Designing a minibinder against a Novosphingobium dehydratase

The target is a dehydratase from Novosphingobium, possibly a single domain of it.

Target sequence: MAGKYFDQWQVGDRIAHEIRRTVTETDNLLFTVMTHNPQPLHIDAEAAKASEFGQILVNGTFTFALMIGLSVGETTLGTLVANLGYDKLVMPAPVFIGDTMRATSEVVELRASNSRPNAGVVTFRHELINQRDEVVCRCLRSAMLMKTPLKTDTVPVGP

Starting design: SDDDDFDIDSPESKRLIELYANTDGVDEGDLRDAAIAVRQAASGLNDDALVAFILKFFSEAEVKKLKEFWAAKGNKRLVSVLSRALEEIAKQ

Here is the predicted structure of the unmutated complex.
Amino acid sequence: MAGKYFDQWQVGDRIAHEIRRTVTETDNLLFTVMTHNPQPLHIDAEAAKASEFGQILVNGTFTFALMIGLSVGETTLGTLVANLGYDKLVMPAPVFIGDTMRATSEVVELRASNSRPNAGVVTFRHELINQRDEVVCRCLRSAMLMKTPLKTDTVPVGP
Amino acid sequence: SDDDDFDIDSPESKRLIELYANTDGVDEGDLRDAAIAVRQAASGLNDDALVAFILKFFSEAEVKKLKEFWAAKGNKRLVSVLSRALEEIAKQ
Repeated sequence: MAGKYFDQWQVGDRIAHEIRRTVTETDNLLFTVMTHNPQPLHIDAEAAKASEFGQILVNGTFTFALMIGLSVGETTLGTLVANLGYDKLVMPAPVFIGDTMRATSEVVELRASNSRPNAGVVTFRHELINQRDEVVCRCLRSAMLMKTPLKTDTVPVGP
Repeated sequence: SDDDDFDIDSPESKRLIELYANTDGVDEGDLRDAAIAVRQAASGLNDDALVAFILKFFSEAEVKKLKEFWAAKGNKRLVSVLSRALEEIAKQ
């Protein structure tokens, strides 16, 4: 599992990420407590039972974090210079404990730089998809990635 | 790092990008991306590692413009780090 350099990406490239993940009660509880988002729908089974969902609703920000995490190993692991930001984050469908998630990534934009010969920017559309083939999370992520090294660096970093 | 709130899309940031970009081969997008990358790296790296990061990925032209940008924002730490990077470039 490894990320790619900027120059190895093309617009329209798609990856169905290999690792799948079942969301557990522990995942949702730990994330909710750790991030201090104690909405009753996420942590109070009686409140959730009474809701339109009928069961605990997994914290939406957990699903965003999971989507990015499932995508990293095959996109930017080892090649990332910086995350430049996220855009258009949406959660089109709810996530429940027991749902099994897979992620996809598509390159929607490449931006080379005249002033920065060693890195470029890739914009990914990420999706998280459940076992019923429903998209439960989607965003755009802009990442500055290393380019493939051409030769030995000519500017050594001291001493 | 306890920096001031940073918003690259604020009117002040956009004005500074327009002011310092579009010379020396550094367009507005390049300077914008560089400002974000350096600010993000600063939150996770000590100063020595941040200087190394800057030297690895950014041109002298970008580093000079970033120094002006962060000086206008009053970020003393980033100005100091960018100055150190320029000193290292000058030793070559």

The binder is a 92-residue helical protein. Its second helix lies across the target's strands, with I36 against target L84, A37 against M144, and D33 salt-bridged to R111. Binder F53 and F57, on the third helix, rest on target V81, while D30, S59 and E62 hold the target loop around S115 and R116. All structures and binding verdicts here come from computation, not measurement. Changes are always to the binder, and the residues they contact are the target's.

1. Q: V26 rests against S115, and D30 hydrogen-bonds to S113, S115 and R116. With V to H at position 26 and D to Y at position 30, is the variant predicted to beat the starting design? A: Probably not; it falls short. No reliable bound arrangement emerges. Tyrosine may be a poor substitute for a small carboxylate beside this polar loop, though histidine could share the blame.

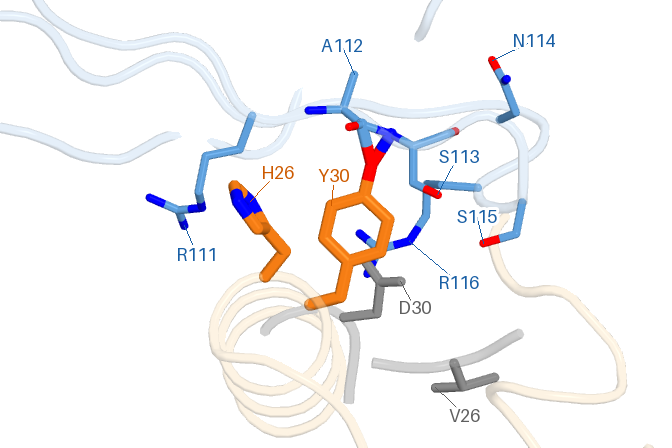
Positions 26 (V to H) and 30 (D to Y) beside target R111 to R116, with old side chains gray, new ones orange and target residues blue. The close-ups each come from a single predicted structure, whose polar contacts are dashed; the text counts only contacts that most of the models share.

2. Q: A34 grazes R116 and M144, while E62 hydrogen-bonds to S115 and salt-bridges to R116. Claim: A to M at position 34 with E to Y at position 62 improves predicted binding. Agree or disagree? A: Disagree; it is worse, and its placement is uncertain. Removing the charge that pairs with R116 is a plausible cause, as is crowding by methionine.

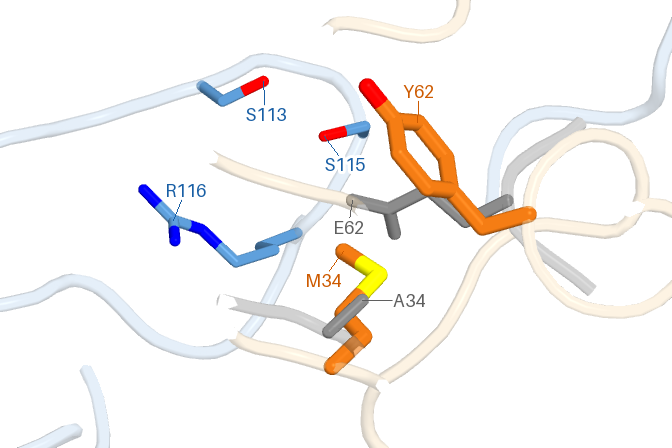
Positions 62 (E to Y) and 34 (A to M) near target S113, S115 and R116.

3. Q: G29 has no lasting contact, and Q40 hydrogen-bonds to the N83 backbone. Is G to Q at position 29 with Q to E at position 40 predicted to be harmful or helpful? A: Very helpful, apparently, and this becomes the running best. Q29 lies against R111, while E40 only brushes N83. Replacing glycine may steady the helix as well as add contact, but the two changes cannot be credited separately.

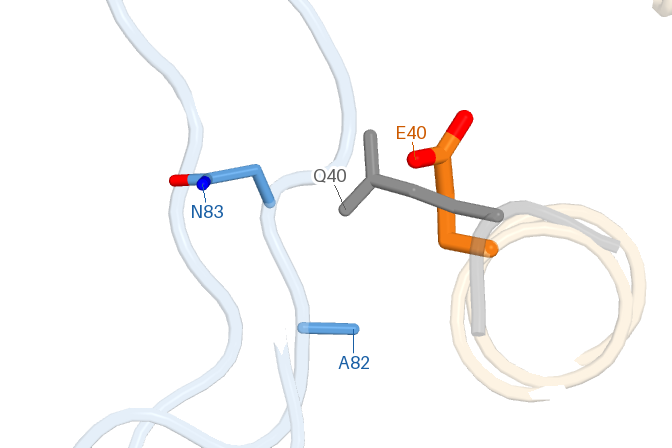
Q to E at position 40, beside target A82 and N83.

4. Q: A37 touches M144, F58 touches R116 and M144, and L45 is off the interface. Would A to W at position 37, L to Y at position 45 and F to Q at position 58 be expected to beat the running best? A: Probably not; they fall far short, with no dependable docking. Tryptophan may not fit where alanine sits, and glutamine gives up an aromatic surface.

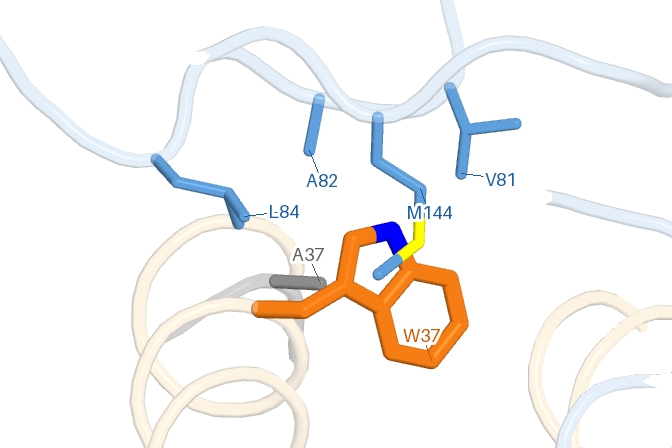
A to W at position 37, near target V81, A82, L84 and M144.

5. Q: Neither A41 nor W70 keeps a contact with the target. Claim: A to L at position 41 with W to F at position 70 improves predicted binding. Agree or disagree? A: Agree, and both are carried forward. L41 just reaches V81 and A82, perhaps extending the nonpolar interface. F70 stays out of contact, so any contribution from it is presumably indirect.

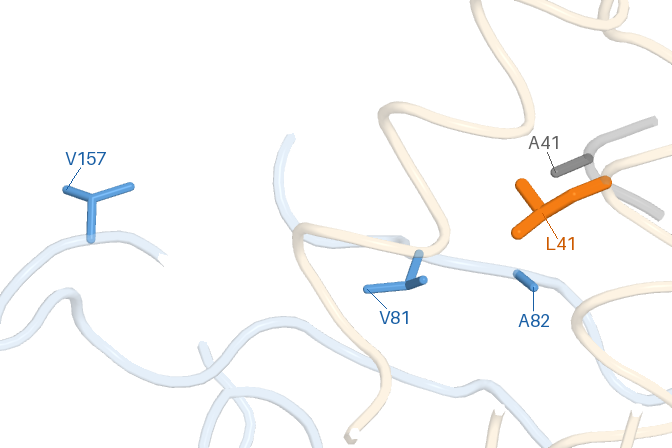
A to L at position 41, near target V81, A82 and V157.

6. Q: A37 sits on M144, while I89 and Q92 lie away from the target. Is A to F at position 37, with I to N at position 89 and Q to N at position 92, harmful or helpful in the model? A: Very harmful, apparently, and no trustworthy complex forms. A ring at 37 again suggests crowding, although losing the nonpolar I89 could also unsettle the fold.

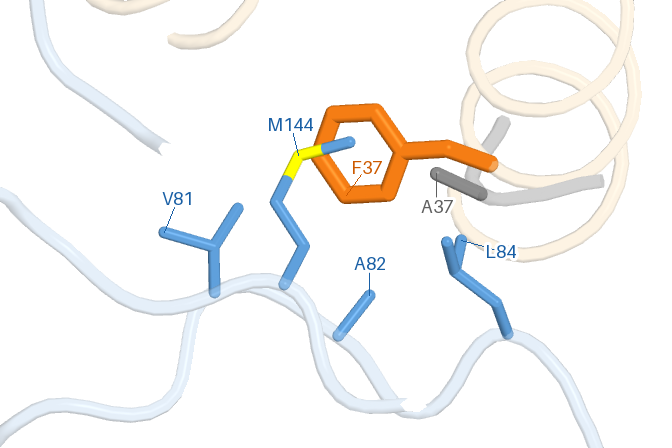
A to F at position 37, near target V81, A82, L84 and M144.

7. Q: E18 makes no regular contact, and S59 hydrogen-bonds to the S115 backbone. Would E to A at position 18 with S to D at position 59 be expected to beat the running best? A: Probably not; they come out even, and neither is kept. D59 bonds to S115 backbone to backbone, and D30 gains a salt bridge to R116, but D30 and E62 lose their hydrogen bonds to S115. The gains and losses may cancel.

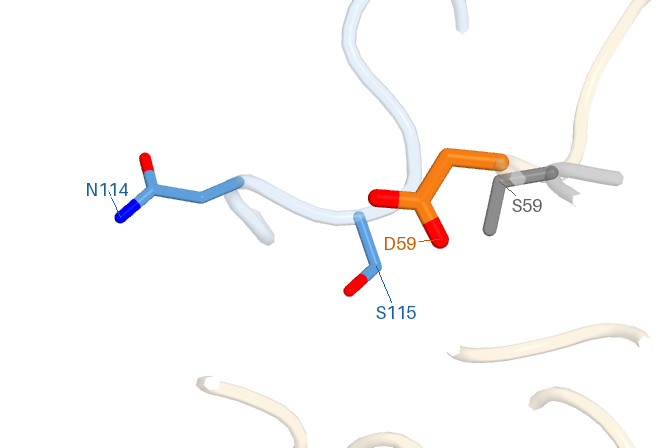
S to D at position 59, beside target N114 and S115.

8. Q: K56 makes a backbone hydrogen bond with N118, and binder V79 is off the interface. Claim: K to E at position 56 with V to A at position 79 improves predicted binding. Agree or disagree? A: Disagree; it is about equal, so the running best stands. E56 keeps the bond, which plausibly depends little on side-chain charge.

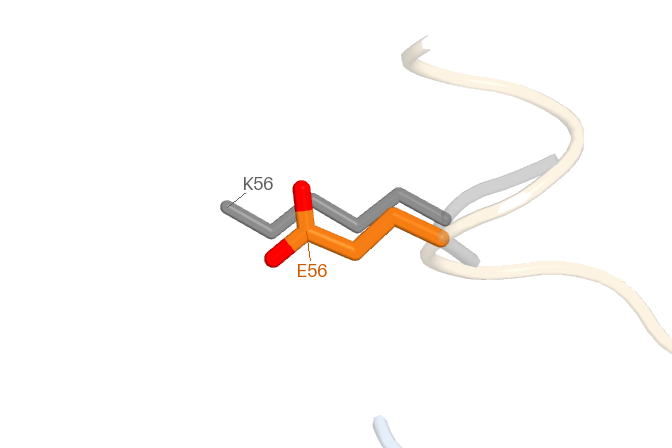
K to E at position 56, with no target residue near enough to draw.

9. Q: K56 bonds to N118, S59 to S115, and E62 to both S115 and R116. Is K to L at position 56, with S to Q at position 59 and E to Y at position 62, predicted to be harmful or helpful? A: Very harmful, apparently. L56 and Q59 retain backbone bonds, but Y62 merely leans on S115, and D30 loses its backbone bond to R116. New salt bridges from D30 and D33 to R116 do not seem to compensate. Tyrosine at 62 is again a suspect.

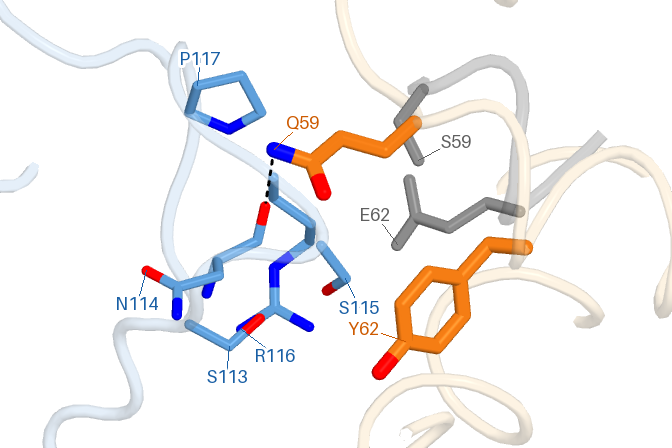
Positions 62 (E to Y) and 59 (S to Q) along target S113 to P117.

10. Q: Q29 lies against R111, and A37 against M144. Would Q to S at position 29 with A to V at position 37 be expected to beat the running best? A: Probably not; they fall far short. S29 still meets R111 and V37 adds A82, but F58 loses M144. Even valine may be too bulky here, and both replacements favor helices less than the originals.

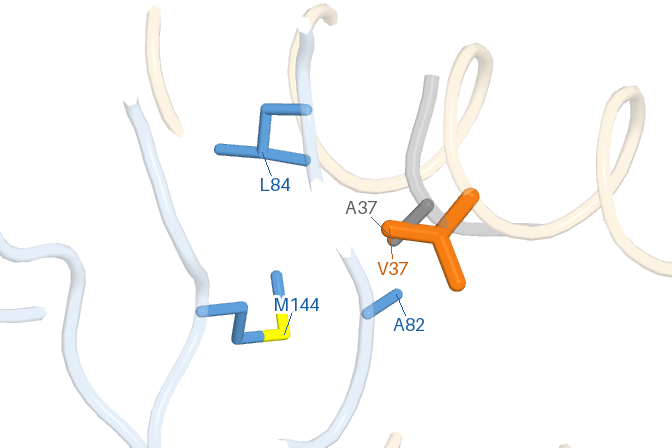
A to V at position 37, near target A82, L84 and M144.

11. Q: A37 contacts M144, and L41 skims V81 and A82. Claim: A to W at position 37 with L to Y at position 41 improves predicted binding. Agree or disagree? A: Disagree; it is far worse, and the binder finds no convincing position. Large rings on successive turns probably hold the helix off the strands.

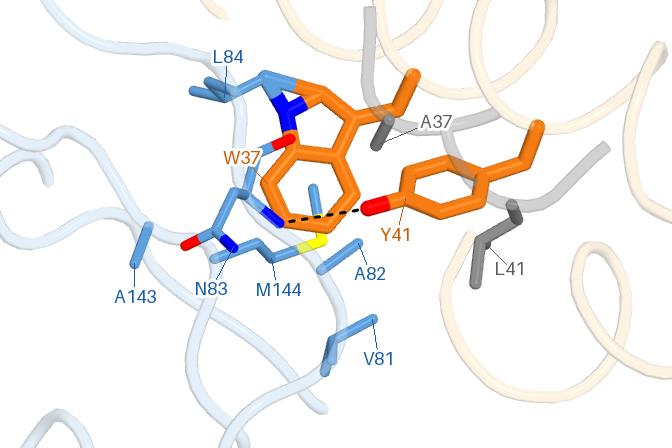
Positions 37 (A to W) and 41 (L to Y) facing target V81 to L84, A143 and M144.

12. Q: L19 is clear of the target, K56 bonds to N118, and S59 to S115. Is L to Q at position 19, with K to E at position 56 and S to D at position 59, harmful or helpful in the model? A: Helpful, apparently, and all three join the running best. E56 adds P156, D59 gains a hydrogen bond to S115, D30 pairs with R116, and F57 reaches A119, although D30 and E62 lose their S115 hydrogen bonds. The changes at 56 and 59 each appeared in an even result earlier, so their combination or the noncontacting Q19 may matter.

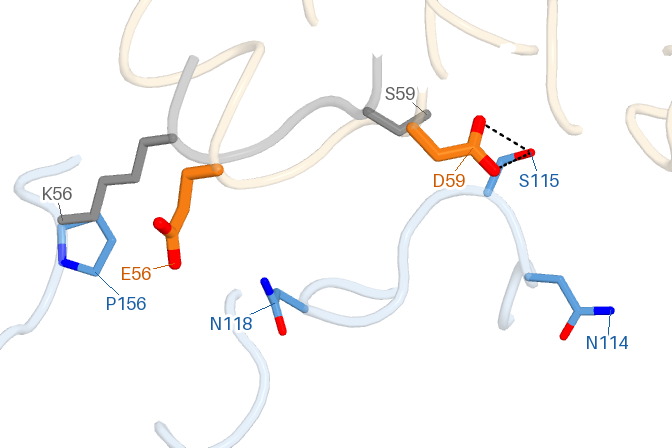
Positions 56 (K to E) and 59 (S to D) near target N114, S115, N118 and P156.

13. Q: L41 now rests on V81 and P159, and F57 nestles among V81, N118, A119 and M146. Would L to F at position 41 with F to Y at position 57 be expected to beat the running best? A: Probably not; they fall far short. F41 trades P159 for A82, Y57 loses M146, and D59 loses a hydrogen bond to S115. The added hydroxyl may suit this largely nonpolar site poorly, or the ring at 41 may shift the binder.

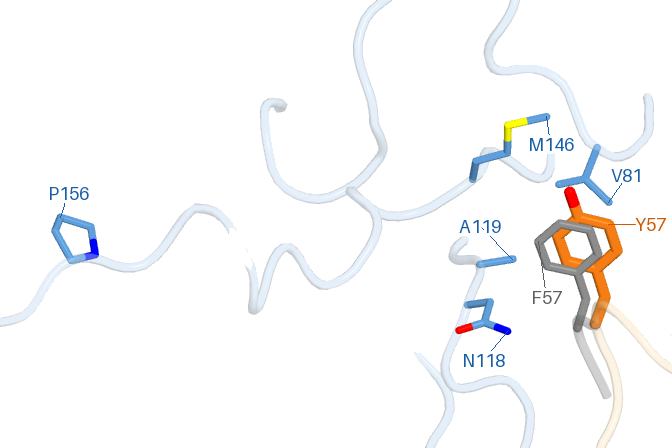
F to Y at position 57, among target V81, N118, A119, M146 and P156.

14. Q: L41 and F57 flank V81, while F53 covers V157 and G158. Claim: L to H at position 41, with F to M at positions 53 and 57, improves predicted binding. Agree or disagree? A: Disagree; it is far worse. H41 hydrogen-bonds to the V81 backbone, but M53 leaves the target and M57 loses A119 and M146. New salt bridges from D27 and D30 to R111 seem unable to replace the lost nonpolar contact.

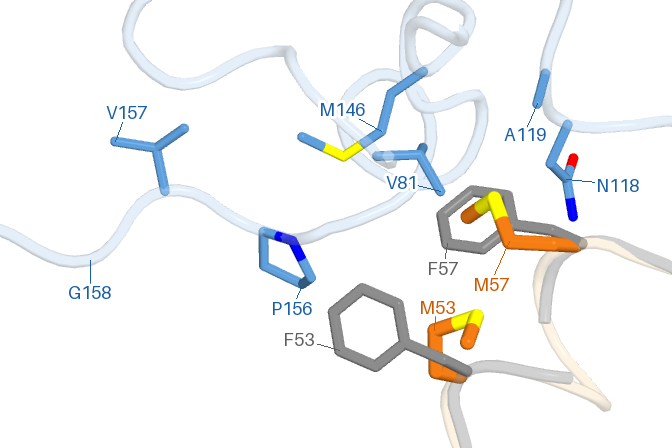
F to M at positions 53 and 57, near target V81, A119, M146, V157 and G158.

15. Q: D27 has no persistent contact, F53 covers V157 and G158, and F57 sits between V81 and M146. Is D to T at position 27, with F to W at position 53 and F to Q at position 57, predicted to be harmful or helpful? A: Very harmful, apparently. W53 and Q57 touch only V81, which L41 now loses. Polar glutamine probably fills the ring's space poorly, and tryptophan may displace its neighbors.

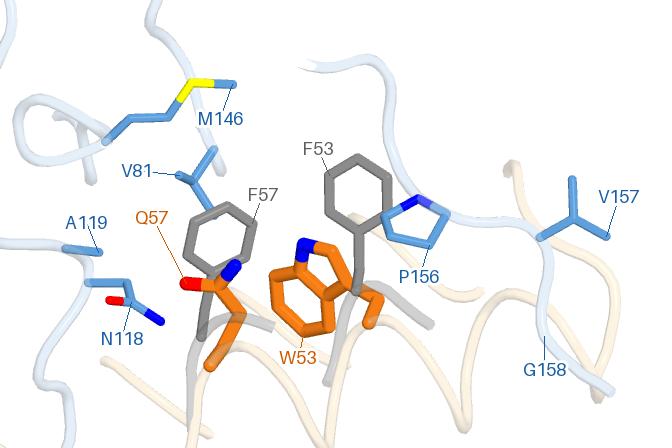
Positions 57 (F to Q) and 53 (F to W) near target V81, M146, V157 and G158.

16. Q: Q29 meets R111, F57 spans V81 to M146, and E62 salt-bridges to R116. Would Q to H at position 29, F to L at position 57 and E to A at position 62 be expected to beat the running best? A: Probably not; they fall short. H29 hardly reaches R111, L57 keeps only V81, and A62 cannot pair with R116. Each loss could contribute.

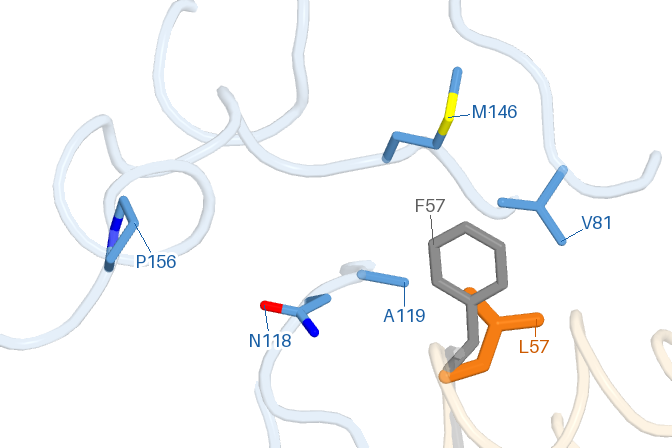
F to L at position 57, near target V81, N118, A119, M146 and P156.

The best design overall comes from step 12. It retains the changes from steps 3 and 5, has a confidently modelled interface, and is predicted to bind far better than the start.

Final design: SDDDDFDIDSPESKRLIEQYANTDGVDEQDLRDAAIAVRELASGLNDDALVAFILEFFDEAEVKKLKEFFAAKGNKRLVSVLSRALEEIAKQ

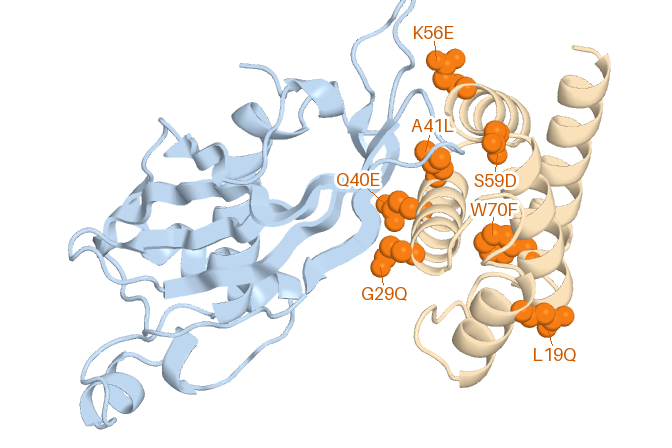
The final complex, with the target pale blue, the binder pale orange and side chains that differ from the start as orange spheres.

What does this target want? Every step combines changes, so preferences at single positions remain inferences. The predictions favor acidic binder residues at 30, 33 and 62 around target R111 and R116, with glutamine at 29 beside R111. They accommodate E56 and D59 along the same target loop, where backbone hydrogen bonds do much of the holding.

On the nonpolar side, they favor binder I36 against target L84, a small alanine at 37 against M144, and leucine at 41 by V81, with E40 alongside A82. Phenylalanine is favored at 53 over V157 and G158, at 57 between V81, A119 and M146, and at 58 against R116. The things to avoid are extra bulk at 37, rings at 41, substitutes for those phenylalanines, and loss of the carboxylates at 30 and 62.